Interviewer: The target is an anti-sigma factor antagonist from Alteromonadales.

Target sequence: MSLSNEKVNDSTIVINIDEQRFDAVTAPRFKQYFLDTVGAQSCNVVLDLSRVNFMDSSGLGVLISSLKHLNSQGAIVLVGIQSNVQALMTLTRMDRLFPQCANVEEALNLAVS

Starting minibinder: SPKVADAALIAGFFPGAIDVYREFDFPLEDLKDVKENVEAYLAEVERFLEENPEDAEVLEKVRSALEEIEERLDEIIAEKEAQ

Here is the predicted structure of the unmutated complex.
Amino acid sequence: MSLSNEKVNDSTIVINIDEQRFDAVTAPRFKQYFLDTVGAQSCNVVLDLSRVNFMDSSGLGVLISSLKHLNSQGAIVLVGIQSNVQALMTLTRMDRLFPQCANVEEALNLAVS
Amino acid sequence: SPKVADAALIAGFFPGAIDVYREFDFPLEDLKDVKENVEAYLAEVERFLEENPEDAEVLEKVRSALEEIEERLDEIIAEKEAQ
């Protein structure tokens, strides 16, 4: 399975995406996995995107819908975003909604878990 | 060409973001930064059109998409400035 998670504590889950593309094909799989993993709980999600080298509006839409699912009860922190994906996030200022870190340890500190 | 594909990707990415600016109540500073980015990219597309007439059909569609995005951004900015 290209998706995995680790519950670090009661308030923080790390989700790993082992895919090269986060697009109309793979993003819906992530969304279902996110819902199954997070459920109705209040938590911060650390999303490891370090293997992803392509993202489009479908991927962005799923990130937004996942953030809305948390309903202000947690954050989604993005880890390891490659430069081309980072450029798209910065160009659109979506980096305002999705804090970004170089690695999981930094993200766990940011999530205050 | 690679530059045409990149331009299309960028223009396609913005529509996914446009509704979010209102919903998450983005600050005016961020919206103006996005507008500046769109304007800079429109200038690049105009240059690509002059340099690559063989790609005009695709590039004109990209330009139209970015112009629509700029118009929608202007509406959002105006709404926020009126508050």

Designer: All structures and outcomes here are computed predictions, with no binding measured.

Interviewer: What is the expected outcome of the first trial, binder Phe24 to Val and Pro27 to Trp?

Designer: Binding is likely far weaker than at the start. Phe24, on the first helix, lies against target Ile64, Leu67, Lys68 and Leu97, while valine reaches only Leu97. In the loop, tryptophan just grazes target Arg96, where proline rested. Losing the ring probably leaves a greasy patch uncovered, though either mutation could contribute.

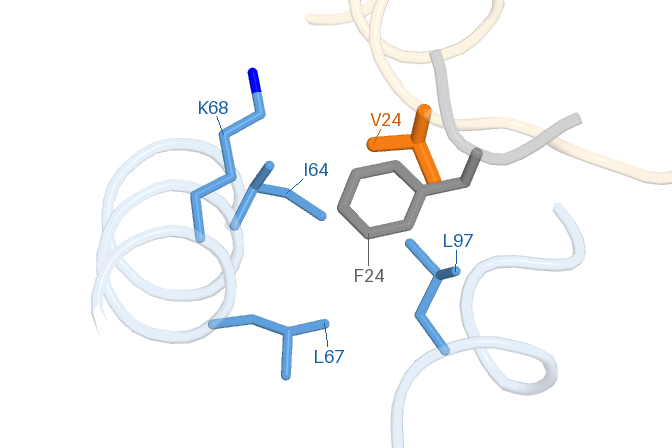
Phe24 to Val by target Ile64, Leu67, Lys68 and Leu97, with the old side chain gray, the new orange and the target blue. Here and below, any dashes link polar atoms that lie close in one sampled model; the text follows the consensus of the predictions, so the two can differ.

Interviewer: Would you expect Leu9 to Ile, Phe13 to Tyr, Tyr21 to Phe and Phe26 to Ile to help?

Designer: No, they should hinder engagement severely. Originally, Leu9 and Phe13 share target Leu88, Tyr21 hydrogen-bonds to the backbone of target Thr92, and Phe26 covers target Arg93, Met94, Arg96 and Leu97. The variant cannot be placed reliably, so contacts cannot identify a cause.

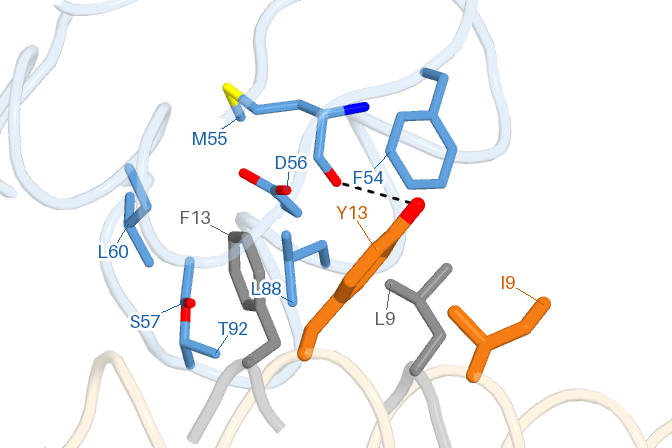
Phe13 to Tyr and Leu9 to Ile near target Phe54, Leu60 and Leu88.

Interviewer: Do Phe13 to Asp and Pro27 to Ile improve binding?

Designer: No, predicted binding is worse. Phe13 nestles among target Met55, Asp56, Leu60, Leu88 and Thr92, a largely nonpolar site that probably suits a charge poorly. Asp13 keeps none of that packing, making a backbone hydrogen bond to target Ser57 instead. Ile27 hardly reaches target Arg96.

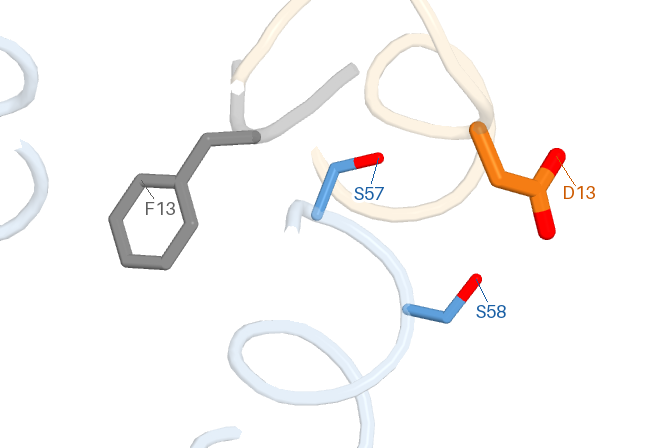
Phe13 to Asp by target Ser57 and Ser58, with the old binder laid onto the new pose.

Interviewer: Tell me whether Phe13 to Ala and Glu23 to Asp affect binding.

Designer: They seem to: modelled binding weakens. Asp23 preserves the salt bridge to target Lys68, but Ala13 touches only target Ser57, and binder Ala17 leaves target Thr92 and Met94. The vacated space looks the likelier cause.

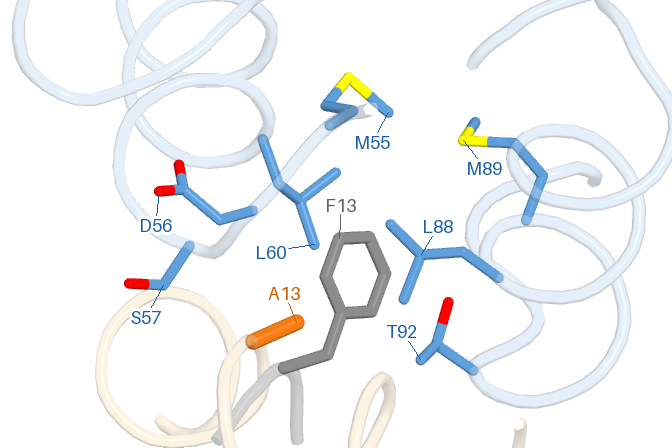
Phe13 to Ala near target Ser57, Leu60 and Leu88.

Interviewer: Would Phe13 to Asn and Asp30 to Glu tighten or loosen the grip?

Designer: Loosen it greatly, in the prediction. Glu30, on the second helix, retains the salt bridges to target Arg93 and Arg96. Asn13 hydrogen-bonds to the backbone of target Ser57 but gives up Met55, Leu60 and Thr92, apparently a poor trade.

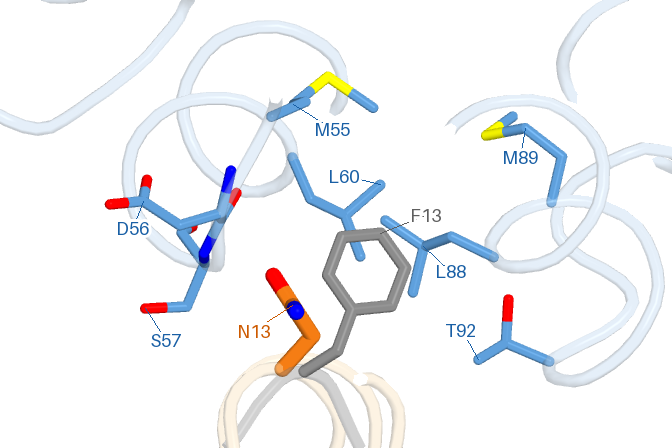
Phe13 to Asn near target Asp56, Ser57 and Leu88.

Interviewer: What is expected from Phe13 to Tyr, Val20 to Lys, Asp33 to Glu and Val34 to Ala?

Designer: Likely much weaker binding. Tyr13 keeps the ring's contacts, and Glu33 gains a salt bridge to target Arg93. However, Lys20 brings a charge beside nonpolar target Ile64 and Met94, and Ala34 loses valine's packing on target Thr92 and Arg93. Either might outweigh the new bridge.

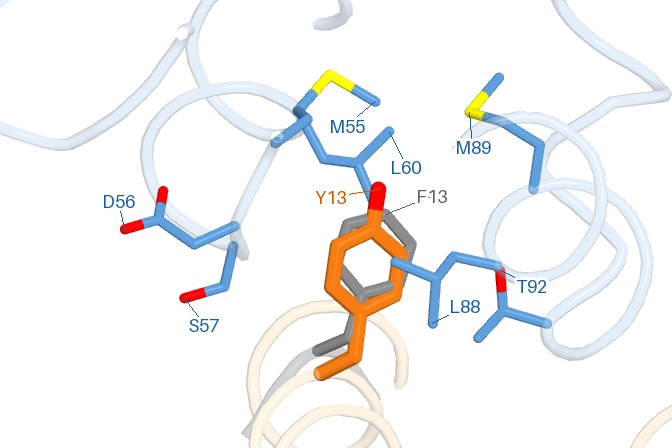
Phe13 to Tyr near target Met55, Leu60 and Thr92.

Interviewer: Should Leu9 to Trp and Phe48 to Leu help?

Designer: Yes, they should, and this becomes the running best. Trp9 keeps leucine's contacts with target Phe54 and Leu88, adds Asn84, and hydrogen-bonds to the backbone of Met55. A large ring with a hydrogen-bond donor plausibly suits that spot. Position 48 has no lasting target contact either way, but could matter through the fold.

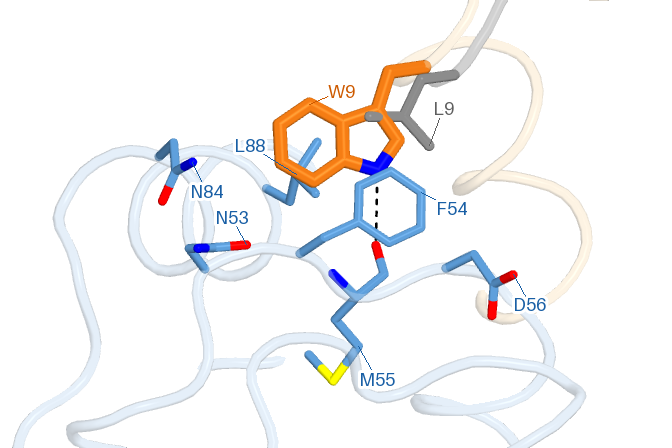
Leu9 to Trp near target Phe54, Met55, Asn84 and Leu88.

Interviewer: Do Phe14 to Met and Asn37 to His improve on that?

Designer: No, the prediction is roughly neutral, so neither is kept. Met14 touches target Leu91 as well as Thr92, while His37 stays against Leu91 but loses asparagine's hydrogen bond to its backbone. These effects may cancel.

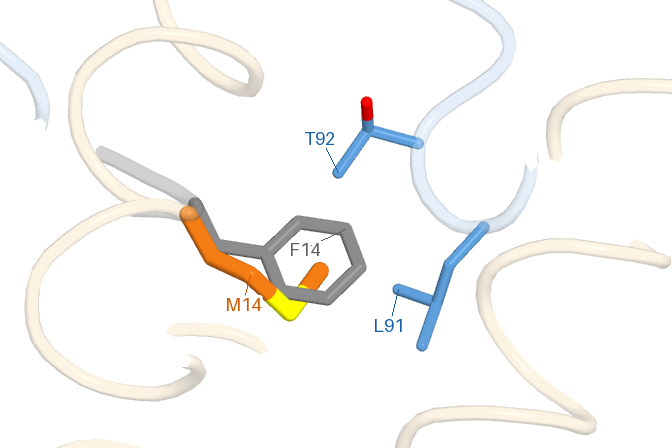
Phe14 to Met beside target Leu91 and Thr92.

Interviewer: Do Glu23 to Asp and Pro27 to Asp have any effect?

Designer: They seem to weaken predicted binding. The shorter Asp23 still pairs with target Lys68 but no longer packs against it. Asp27 loses proline's contact with target Arg96 despite the complementary charge, and binder Trp9 slips off target Phe54. Proline may help shape the loop.

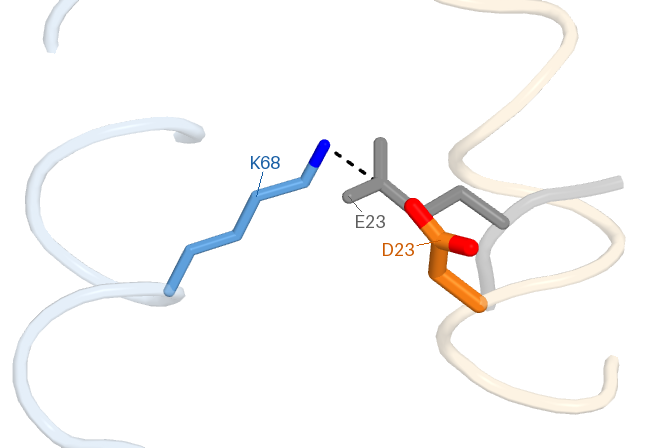
Glu23 to Asp beside target Lys68.

Interviewer: Would Phe13 to Ile and Ala17 to Met tighten or loosen the grip?

Designer: Neither, likely, so the running best stands. Ile13 loses target Met55, Leu60 and Thr92, while Met17 reaches Leu60 and Ile64, which alanine did not. One helical turn along, methionine may fill some of the space the ring leaves.

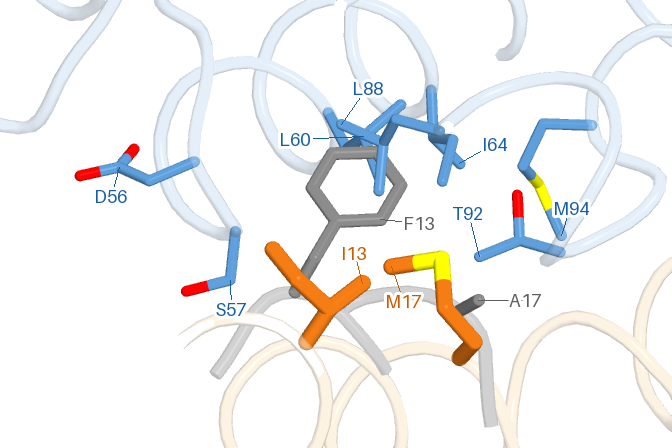
Phe13 to Ile and Ala17 to Met near target Leu60, Ile64 and Leu88.

Interviewer: What is the forecast for Phe13 to Tyr and Phe14 to Ala?

Designer: Binding is likely impaired. Ala14 loses contact with target Thr92, and Tyr13 shifts from target Met55, Asp56 and Leu88 toward Met94. Binder Trp9 also loses its hydrogen bond. Tyrosine held the original contacts earlier, so removing the neighboring ring may contribute to this shift.

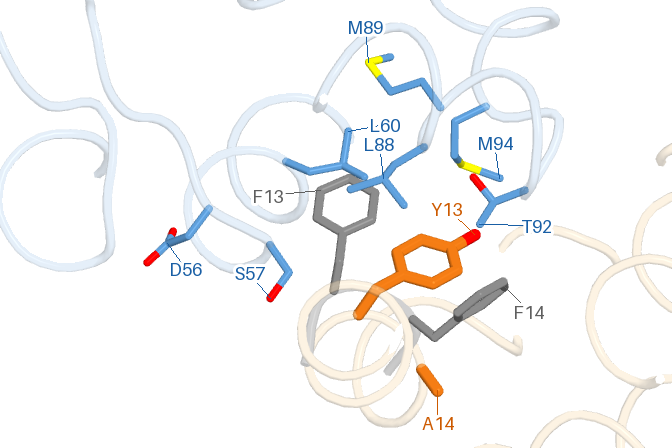
Phe13 to Tyr and Phe14 to Ala near target Leu60, Thr92 and Met94.

Interviewer: Would you expect Val20 to Ser and Tyr41 to Thr to help?

Designer: Yes, they should, and both enter the running best. Ser20 keeps target Met94 but loses Ile64, and Thr41 gives up tyrosine's contact with target Leu91. These losses do not explain the gain.

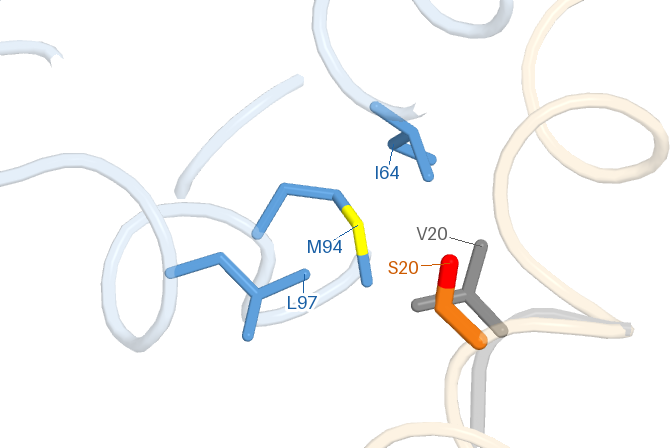
Val20 to Ser near target Ile64, Met94 and Leu97.

Interviewer: Do Trp9 to Leu and Ala17 to Ser improve binding?

Designer: No, modelled binding is worse. Leu9 touches only target Asp56, losing tryptophan's packing and hydrogen bond. Ser17 leaves target Thr92 and Met94, and binder Ser20 also leaves Met94. The first helix seems less well seated.

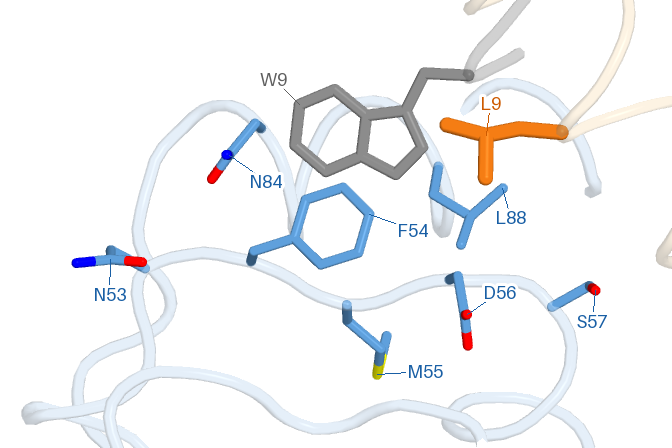
Trp9 to Leu near target Phe54, Asp56 and Leu88.

Interviewer: Tell me whether Trp9 to Leu, Pro15 to Glu, Gly16 to Ala and Ala17 to Ser affect binding.

Designer: They seem to: predicted binding improves, and all four join the running best. Leu9 now holds target Phe54 and Leu88, and Ser17 stays on Met94. Ala16 rests against target Ser57 and Leu60, which glycine only brushed, while Glu15 makes no lasting contact. Only the mutations at 15 and 16 separate this from the previous trial, so that pair makes the difference. Replacing proline and glycine probably steadies the helix.

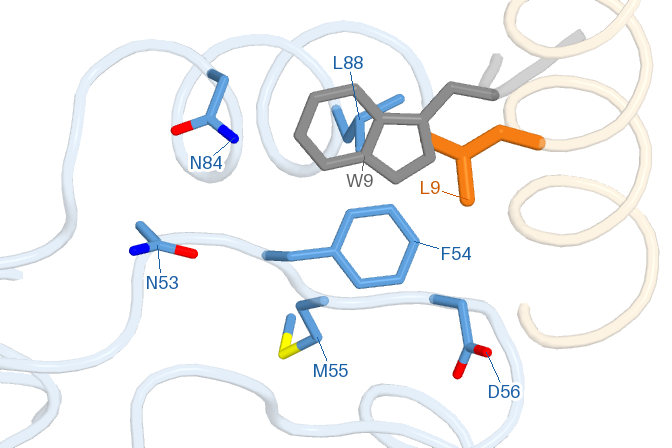
Trp9 to Leu near target Phe54, Met55 and Leu88.

Interviewer: Would Ile10 to Lys and Glu71 to Ser tighten or loosen the grip?

Designer: Probably neither, and they are not kept. Lys10 touches target Leu91 as isoleucine did, perhaps through its hydrocarbon stem. Position 71, on the third helix, has no regular target contact before or after.

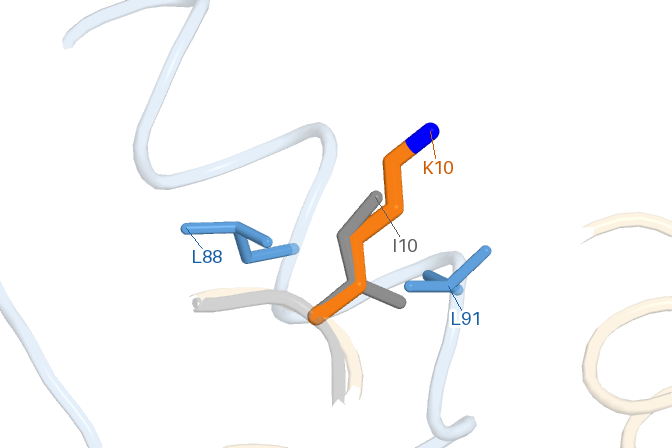
Ile10 to Lys near target Leu88 and Leu91.

Interviewer: What is expected from Ser17 to Ala and Val34 to Gly?

Designer: Likely comparable binding, leaving the running best unchanged. Both small residues at 17 touch target Met94. Gly34 loses valine's packing on target Arg93, but binder Asp33 gains a salt bridge there, which may compensate.

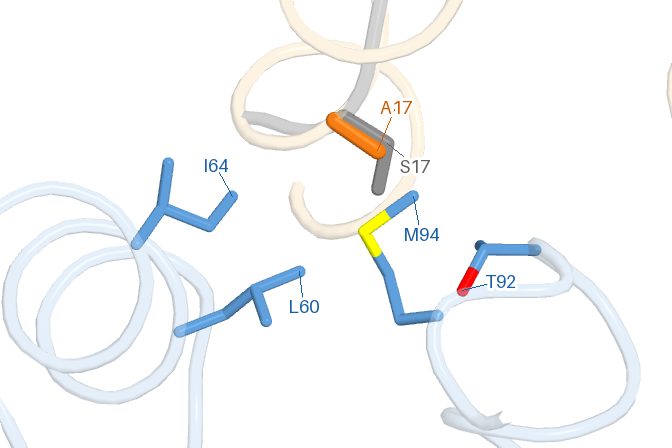
Ser17 to Ala near target Leu60, Ile64 and Met94.

Interviewer: Which design is best overall?

Designer: The one from trial 14, predicted to bind far better than the start. It carries Pro15 to Glu, Gly16 to Ala, Ala17 to Ser, Val20 to Ser, Tyr41 to Thr and Phe48 to Leu, with leucine restored at 9.

Final sequence: SPKVADAALIAGFFEASIDSYREFDFPLEDLKDVKENVEATLAEVERLLEENPEDAEVLEKVRSALEEIEERLDEIIAEKEAQ

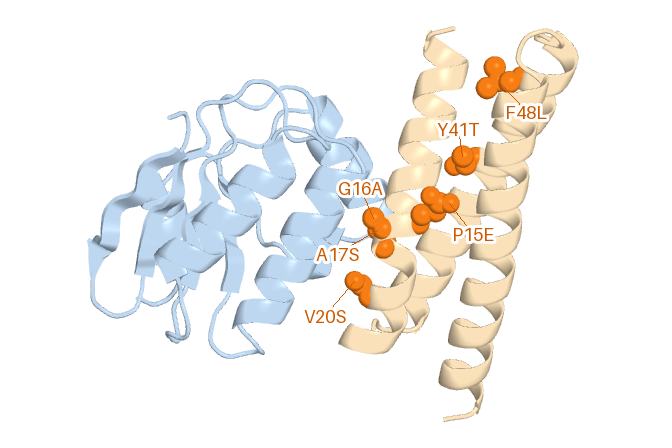
The final complex, target pale blue and binder pale orange, with side chains that differ from the start as orange spheres.

Interviewer: What does this target want from a binder?

Designer: The predictions favor nonpolar bulk along the first helix and loop: Leu or Trp at 9 against target Phe54 and Leu88, Phe13 against target Leu60 and Thr92, Phe24 against target Leu67 and Leu97, and Phe26 over target Met94. Around these, the best design keeps Phe14 and Pro27, pairs Glu23 with target Lys68 and Asp30 with target Arg93 and Arg96, and bonds Tyr21 and Asn37 to the target's backbone. Helix-friendly residues are favored at 15 and 16, and small ones fit at 17 and 20.

The predictions argue against small or polar replacements for Phe13, shrinking Phe24, replacing Pro27 and placing lysine at 20. Those mutations always came with others, so each warning is an inference.